The target is a ComEA family DNA-binding protein from Actinomycetes.

Target sequence: RARPARPTTGPAAGAGGGAGGSRPGTVNINTANAAALDQLPGVGPVTAEKIIAWRTQHGKFTRVDQLREVDGIGAKSYERMKDSVTVG

Starting antibody Fv, numbered sequentially along each chain: VH: EVQLVESGGVVVQPGGSLRLSCAASGFTLSDYTTSWVRQAPGKGLEWVSLIYPGGGITYYADSVKGRFTISRDNSKNSLYLQMSSLRAEDTALYYCASRRLYRERGYYYYKAVWGKGTTVTVSS VL: DIQMTQSPSSLSASVGDRVTITCQASQVIVDTLNWYQQKPGKAPKLLIYDADILQTGVPSRFSGSGSGTDFTFTISSLQPEDIATYYCQQLNDFPYTFGPGTKVDIK

Computed backbone of the complex, before any changes:
Amino acid sequence: RARPARPTTGPAAGAGGGAGGSRPGTVNINTANAAALDQLPGVGPVTAEKIIAWRTQHGKFTRVDQLREVDGIGAKSYERMKDSVTVG
Amino acid sequence: EVQLVESGGVVVQPGGSLRLSCAASGFTLSDYTTSWVRQAPGKGLEWVSLIYPGGGITYYADSVKGRFTISRDNSKNSLYLQMSSLRAEDTALYYCASRRLYRERGYYYYKAVWGKGTTVTVSS
Amino acid sequence: DIQMTQSPSSLSASVGDRVTITCQASQVIVDTLNWYQQKPGKAPKLLIYDADILQTGVPSRFSGSGSGTDFTFTISSLQPEDIATYYCQQLNDFPYTFGPGTKVDIK
């Protein structure tokens, strides 16, 4: 089940009042645990396990676009999360 | 020349047990997400079970949970469905289906392979 | 569980007609939806994956669109070989449910 996207990180928004920079942080998809992966847009507990299963089978992600190879991550889902992730 | 071949479908009595097999050739089954999908006579497609690449994660439809077990033997490049406590509503043609999306040289390749199915009939 | 419905359940059309089939999900899904063609006595064949991406080797008269809960499958110009039953399947959440199918016949 896809998570709702966050609406804003702008300095005027109430939810952003305590955050440091104006951009969301990135999640390292090679080192993040299931809970951290679950925070990505469109990633729930099942998809987080799929991401971990993929990197276990292949050793590691070498490119962010390999998330598309994870079962259940479609083109639009990937586009929503690609700027929130890194391979390290 | 990739292929999936199901076998093991027979007529069994209610309450019986049966193991279906699905042998892959032309590709490495453990790189693919592989499912059992069934189709009762004259009816639509019903997803039954799935096993992930690497084999650590399996899922089942509620209608078969606790009665069916999916497994894979990588040394034989084969998938299995162990069925127990069979009911009349389990009567169907059982398909094995594998899928994988991967990217190579800038292009995405979606591989989808289906077998011809094996028929299970649960009848007294 | 996400329930899938399809409309219509069956249709008859003439060669050359535009055919439209819809698939609706009981919960929001983004784009992990596949369309399959099944001819009598044959295994299903994947035509469209991720809602709108045409599988390699599938004729361009087939297309898909949609997101959220409403998805559409279109045959732009129906051919005699397109007589089949068409199924959608969501791959967003387990169980990976299929729609009930739409039977397409030629008048």

All structures and binding effects here are computed predictions, not measurements.

The first mutant is light D31Y. Light Asp31 rests against target Gly74 and Lys76 and hydrogen-bonds to the backbone of Ala75 and Lys76. Does the substitution leave affinity intact?

Prediction: No, affinity drops. The mutant has no reliable placement, perhaps because a bulky ring cannot reproduce aspartate's backbone bonds.

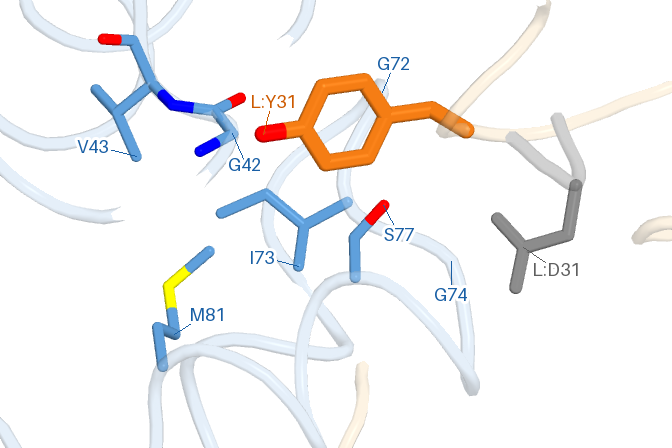
Light D31Y overlaid on the earlier pose near target Gly74 and Ser77, with the old side chain gray, the new one orange and target residues blue. Only one of the repeated predictions is pictured each time, with dashes for its possible hydrogen bonds; a bond that most other predictions lack is treated as absent in the text.

Heavy Y52R replaces a tyrosine lying against target Lys50. Is this mutant a stronger binder than the starting design?

Prediction: No, weaker. Its position is uncertain, but arginine may be repelled by that lysine.

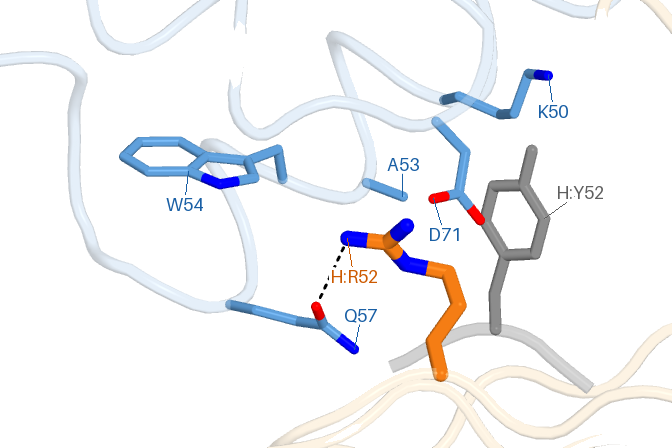
Heavy Y52R with target Lys50, Ala53 and Gln57.

Next come heavy T33Y and Y108F. Heavy Thr33 grazes target Asp71, while heavy Tyr108 contacts target Arg68 and hydrogen-bonds to the Asp65 backbone. Is this mutant worse at binding?

Prediction: No, it is better, and becomes the working design. The antibody shifts, with heavy Tyr33 meeting target Asp71 and bonding to the Glu69 backbone, and heavy Phe108 lying against target Asp65 and Arg68. The larger residue at 33 may fill a gap, though neither substitution is tested alone.

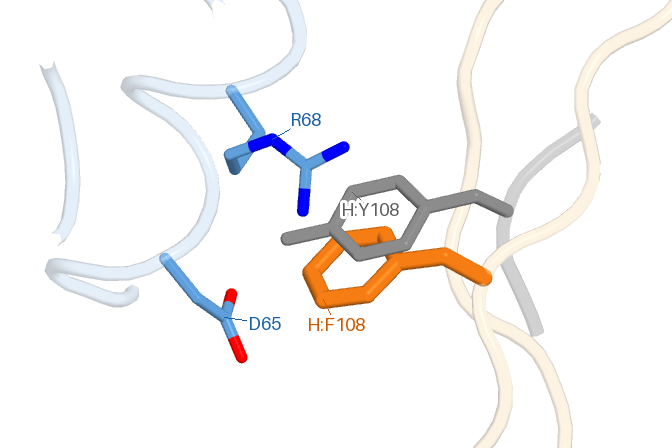
Heavy Y108F with target Asp65 and Arg68.

Heavy Y33K replaces that new tyrosine beside target Glu69 and Asp71, and light A51R replaces an alanine skimming target Lys76. If the budget covers only mutants that improve binding, does this pair qualify?

Prediction: It doesn't; binding goes down. Heavy Lys33 keeps the backbone bond and adds a salt bridge to target Asp71, but light Arg51 sits against target Lys76. That repulsion, or losing the ring, may outweigh the bridge.

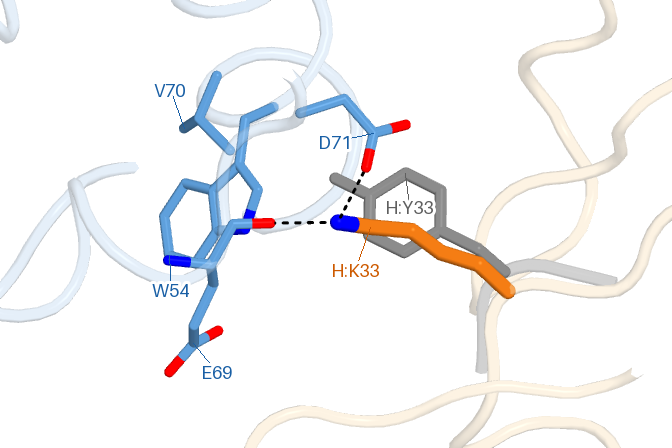
Heavy Y33K with target Glu69 and Asp71.

Heavy G56S and R99M change a glycine just reaching target Gln57 and an arginine salt-bridged to target Asp71. Does affinity survive?

Prediction: No, it falls sharply, and no dependable binding arrangement emerges. The likely cause is that neutral methionine cannot form the bridge, although the serine may contribute.

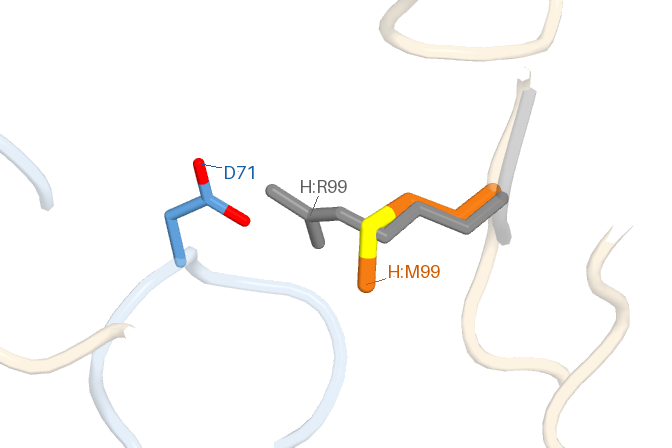
Heavy R99M overlaid on the earlier pose, with target Asp71.

Heavy I57L reshapes a side chain touching target Ala53 and Gln57. Does this mutant bind more strongly than the working design?

Prediction: No, about equally, so it is not kept. Heavy Leu57 gains a backbone hydrogen bond to target Gln57 but leaves Ala53, plausibly an even trade.

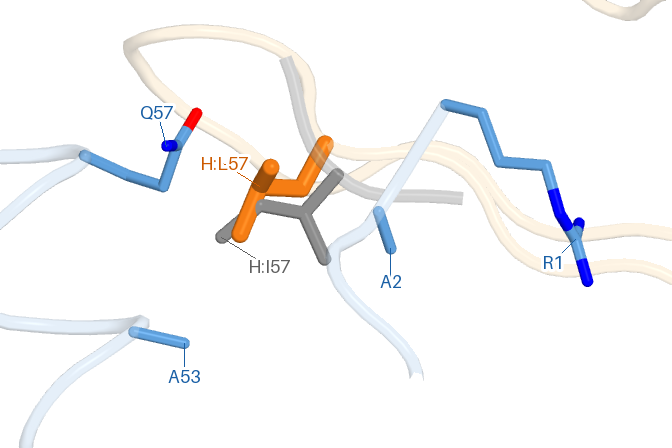
Heavy I57L with target Ala53 and Gln57.

Heavy I57L returns with heavy Y107S. The isoleucine touches target Ala53 and Gln57, while the tyrosine has no lasting target contact. Is this mutant a worse binder?

Prediction: No, it is roughly equivalent, and the working design stays. Heavy Leu57 behaves as before and heavy Ser107 also lacks a steady partner, suggesting that 107 contributes little.

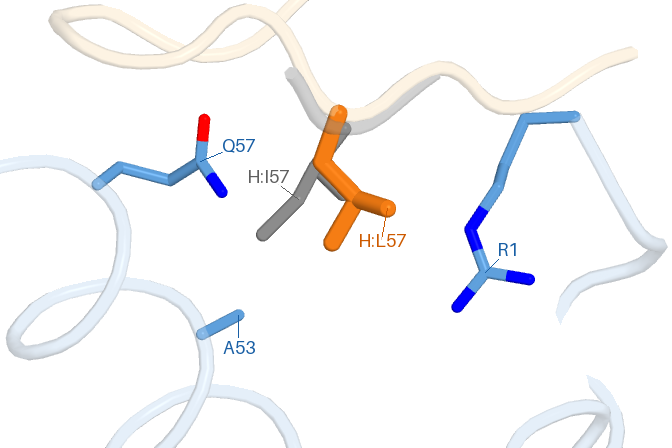
Heavy I57L near target Ala53 and Gln57, with the old binder overlaid on the new pose.

Now heavy I57L is paired with heavy Y52D. Both existing residues lie against target Ala53 and Gln57. On a budget reserved for improvements, does this mutant qualify?

Prediction: It qualifies; binding goes up, and both substitutions are kept. Heavy Asp52 only brushes target Ala53, while heavy Leu57 settles against target Glu49, Lys50 and Ala53. Heavy Tyr33 switches its bond to the target Asp71 backbone, and the backbones of heavy Ser30 and Gly54 bond to target Gln57. Since I57L alone changes little, Y52D seems to matter, perhaps by making room for leucine or complementing target Lys50's charge.

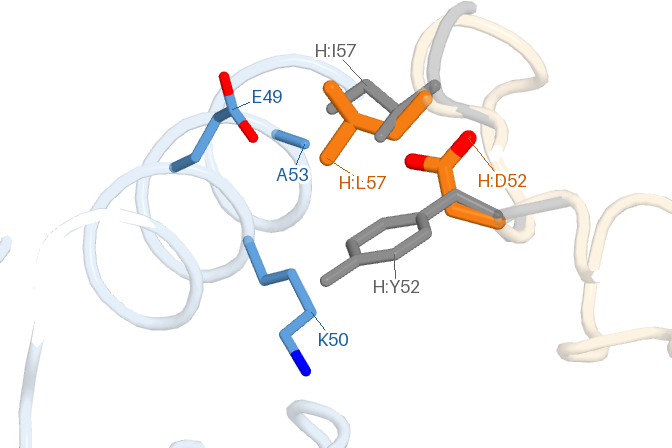
Heavy I57L and Y52D near target Glu49, Lys50 and Ala53, with the old binder overlaid on the new pose.

Heavy P53L replaces a proline in faint contact with target Gln57. Is affinity preserved?

Prediction: Yes, it is about the same, and proline stays. Heavy Leu53 reaches target Trp54 and Gln57, but contacts lost by heavy Gly54 and Leu57 may cancel the gain.

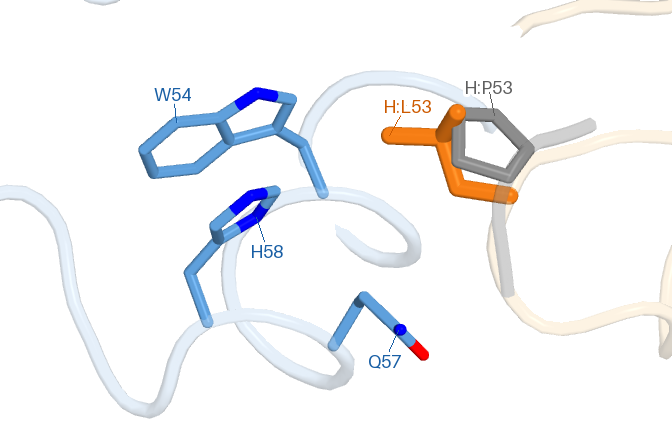
Heavy P53L with target Trp54, Gln57 and His58.

Heavy R99Y exchanges the arginine paired with target Asp71 for an aromatic residue. Is this a stronger binder than the working design?

Prediction: No, far weaker, with no convincing fit to the target. This single substitution supports the idea that the salt bridge is an anchor.

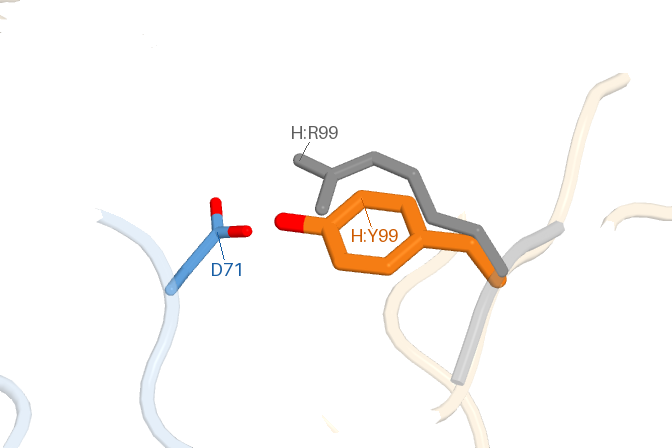
Heavy R99Y overlaid on the earlier pose, with target Asp71.

Heavy G54N and Y102N alter a glycine whose backbone bonds to target Gln57 and a tyrosine grazing target Glu69. Does this mutant bind worse?

Prediction: Yes, much worse. Heavy Asn54 touches target Gln57 without that bond, and heavy Asn102 has no stable target contact. These small changes do not explain so large a drop.

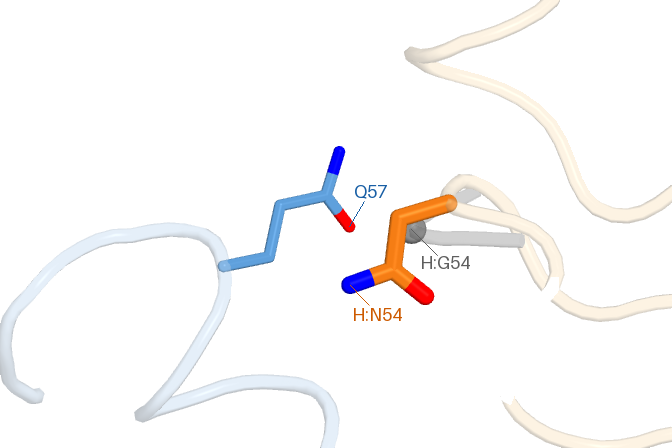
Heavy G54N with target Gln57.

Light F94M swaps a ring resting on target Val46 for a flexible side chain. Does it earn a place in a budget for better binders only?

Prediction: It does; binding rises, and it joins the working design. Light Met94 only skims target Val46 and Lys50. Heavy Tyr59 gains contact with target Lys50, while heavy Gly54 loses its bond to target Gln57. Removing the ring may let neighbors settle closer.

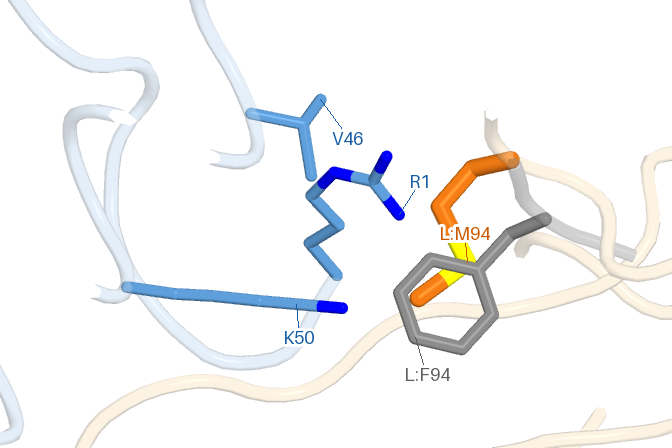
Light F94M with target Val46 and Lys50.

Light L91E changes a leucine that scarcely reaches target Asp71 and Gly72. Does it leave affinity intact?

Prediction: No, affinity drops steeply. The complex cannot be modelled reliably, but a negative charge beside target Asp71 is probably unfavorable.

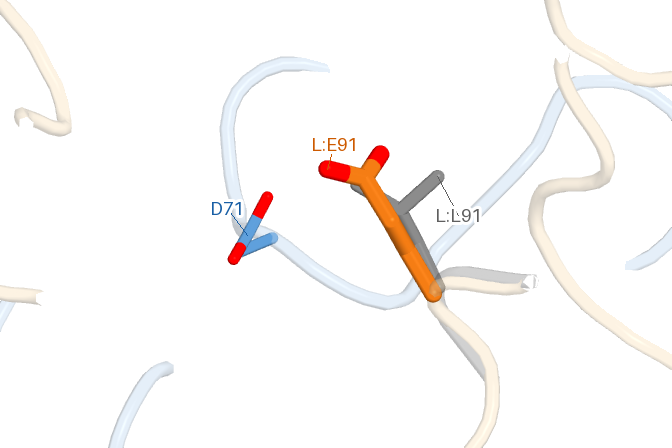
Light L91E overlaid on the earlier pose, with target Asp71.

Heavy S30H and L57E replace a serine whose backbone bonds to target Gln57 and the leucine against target Glu49, Lys50 and Ala53. Is this mutant stronger?

Prediction: No, far weaker. Heavy His30 bonds to target Gln57, but heavy Glu57 loses leucine's packing and approaches negatively charged target Glu49. Heavy Tyr59 and light Tyr96 each lose a hydrogen bond. These costs probably outweigh a new salt bridge between heavy Asp52 and target Lys50, though the two substitutions are not separated.

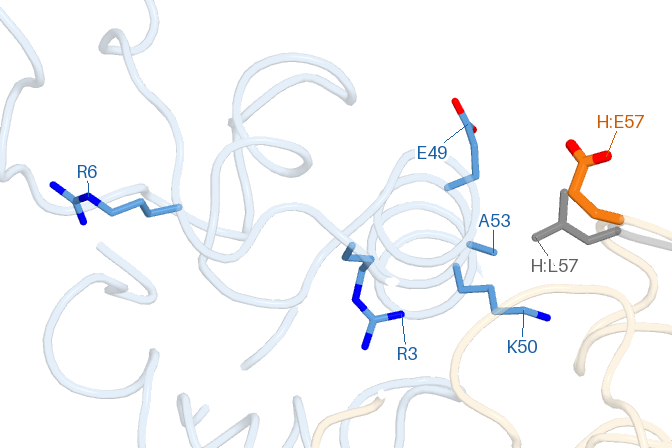
Heavy L57E with target Glu49, Lys50 and Ala53.

Heavy Y33W and L101V change the tyrosine bonded to the target Asp71 backbone and a leucine touching target Arg68. Is this mutant worse than the working design?

Prediction: Yes, it is worse. Heavy Trp33 contacts target Lys50, Val70 and Asp71 and bonds to the Glu69 backbone, while heavy Val101 still meets target Arg68. The contacts offer no clear explanation.

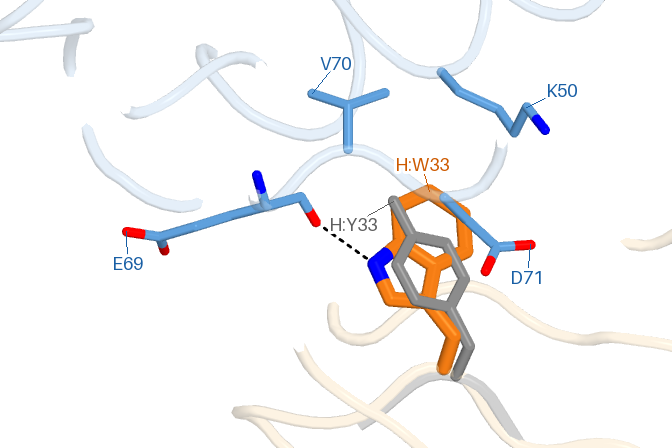
Heavy Y33W with target Lys50, Glu69, Val70 and Asp71.

The best design carries heavy T33Y, Y52D, I57L and Y108F plus light F94M, and is predicted to bind far better than the starting antibody.

Final sequence: VH: EVQLVESGGVVVQPGGSLRLSCAASGFTLSDYYTSWVRQAPGKGLEWVSLIDPGGGLTYYADSVKGRFTISRDNSKNSLYLQMSSLRAEDTALYYCASRRLYRERGYFYYKAVWGKGTTVTVSS VL: DIQMTQSPSSLSASVGDRVTITCQASQVIVDTLNWYQQKPGKAPKLLIYDADILQTGVPSRFSGSGSGTDFTFTISSLQPEDIATYYCQQLNDMPYTFGPGTKVDIK

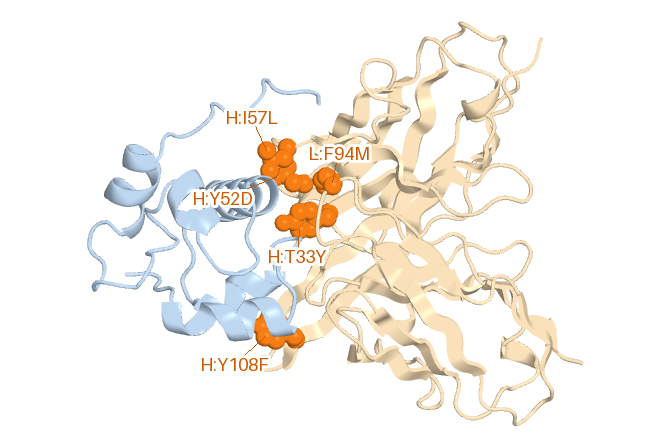
The final complex, with the target pale blue, the binder pale orange and side chains that differ from the start as orange spheres.

The predictions favor a binder built around target Asp71, with arginine at heavy 99 for a salt bridge and tyrosines at heavy 33 and light 96 for hydrogen bonds. Light Asp31 holds the target backbone at Ala75 and Lys76, and light Asp50 and Asp52 pair with target Arg68 and Lys76, respectively.

Hydrophobic side chains complete the modelled interface, with heavy Leu101 and Phe108 against target Arg68 and heavy Leu57 along the target helix bearing Glu49, Lys50 and Ala53. That last leucine does best alongside aspartate at heavy 52, and methionine is favored over phenylalanine at light 94.

The predictions argue against replacing heavy Arg99 or putting a bulky ring at light 31. They also suggest avoiding like charges across the interface: acids at light 91 or heavy 57, and arginine at heavy 52 or light 51, although the evidence for heavy 57 and light 51 comes from paired substitutions.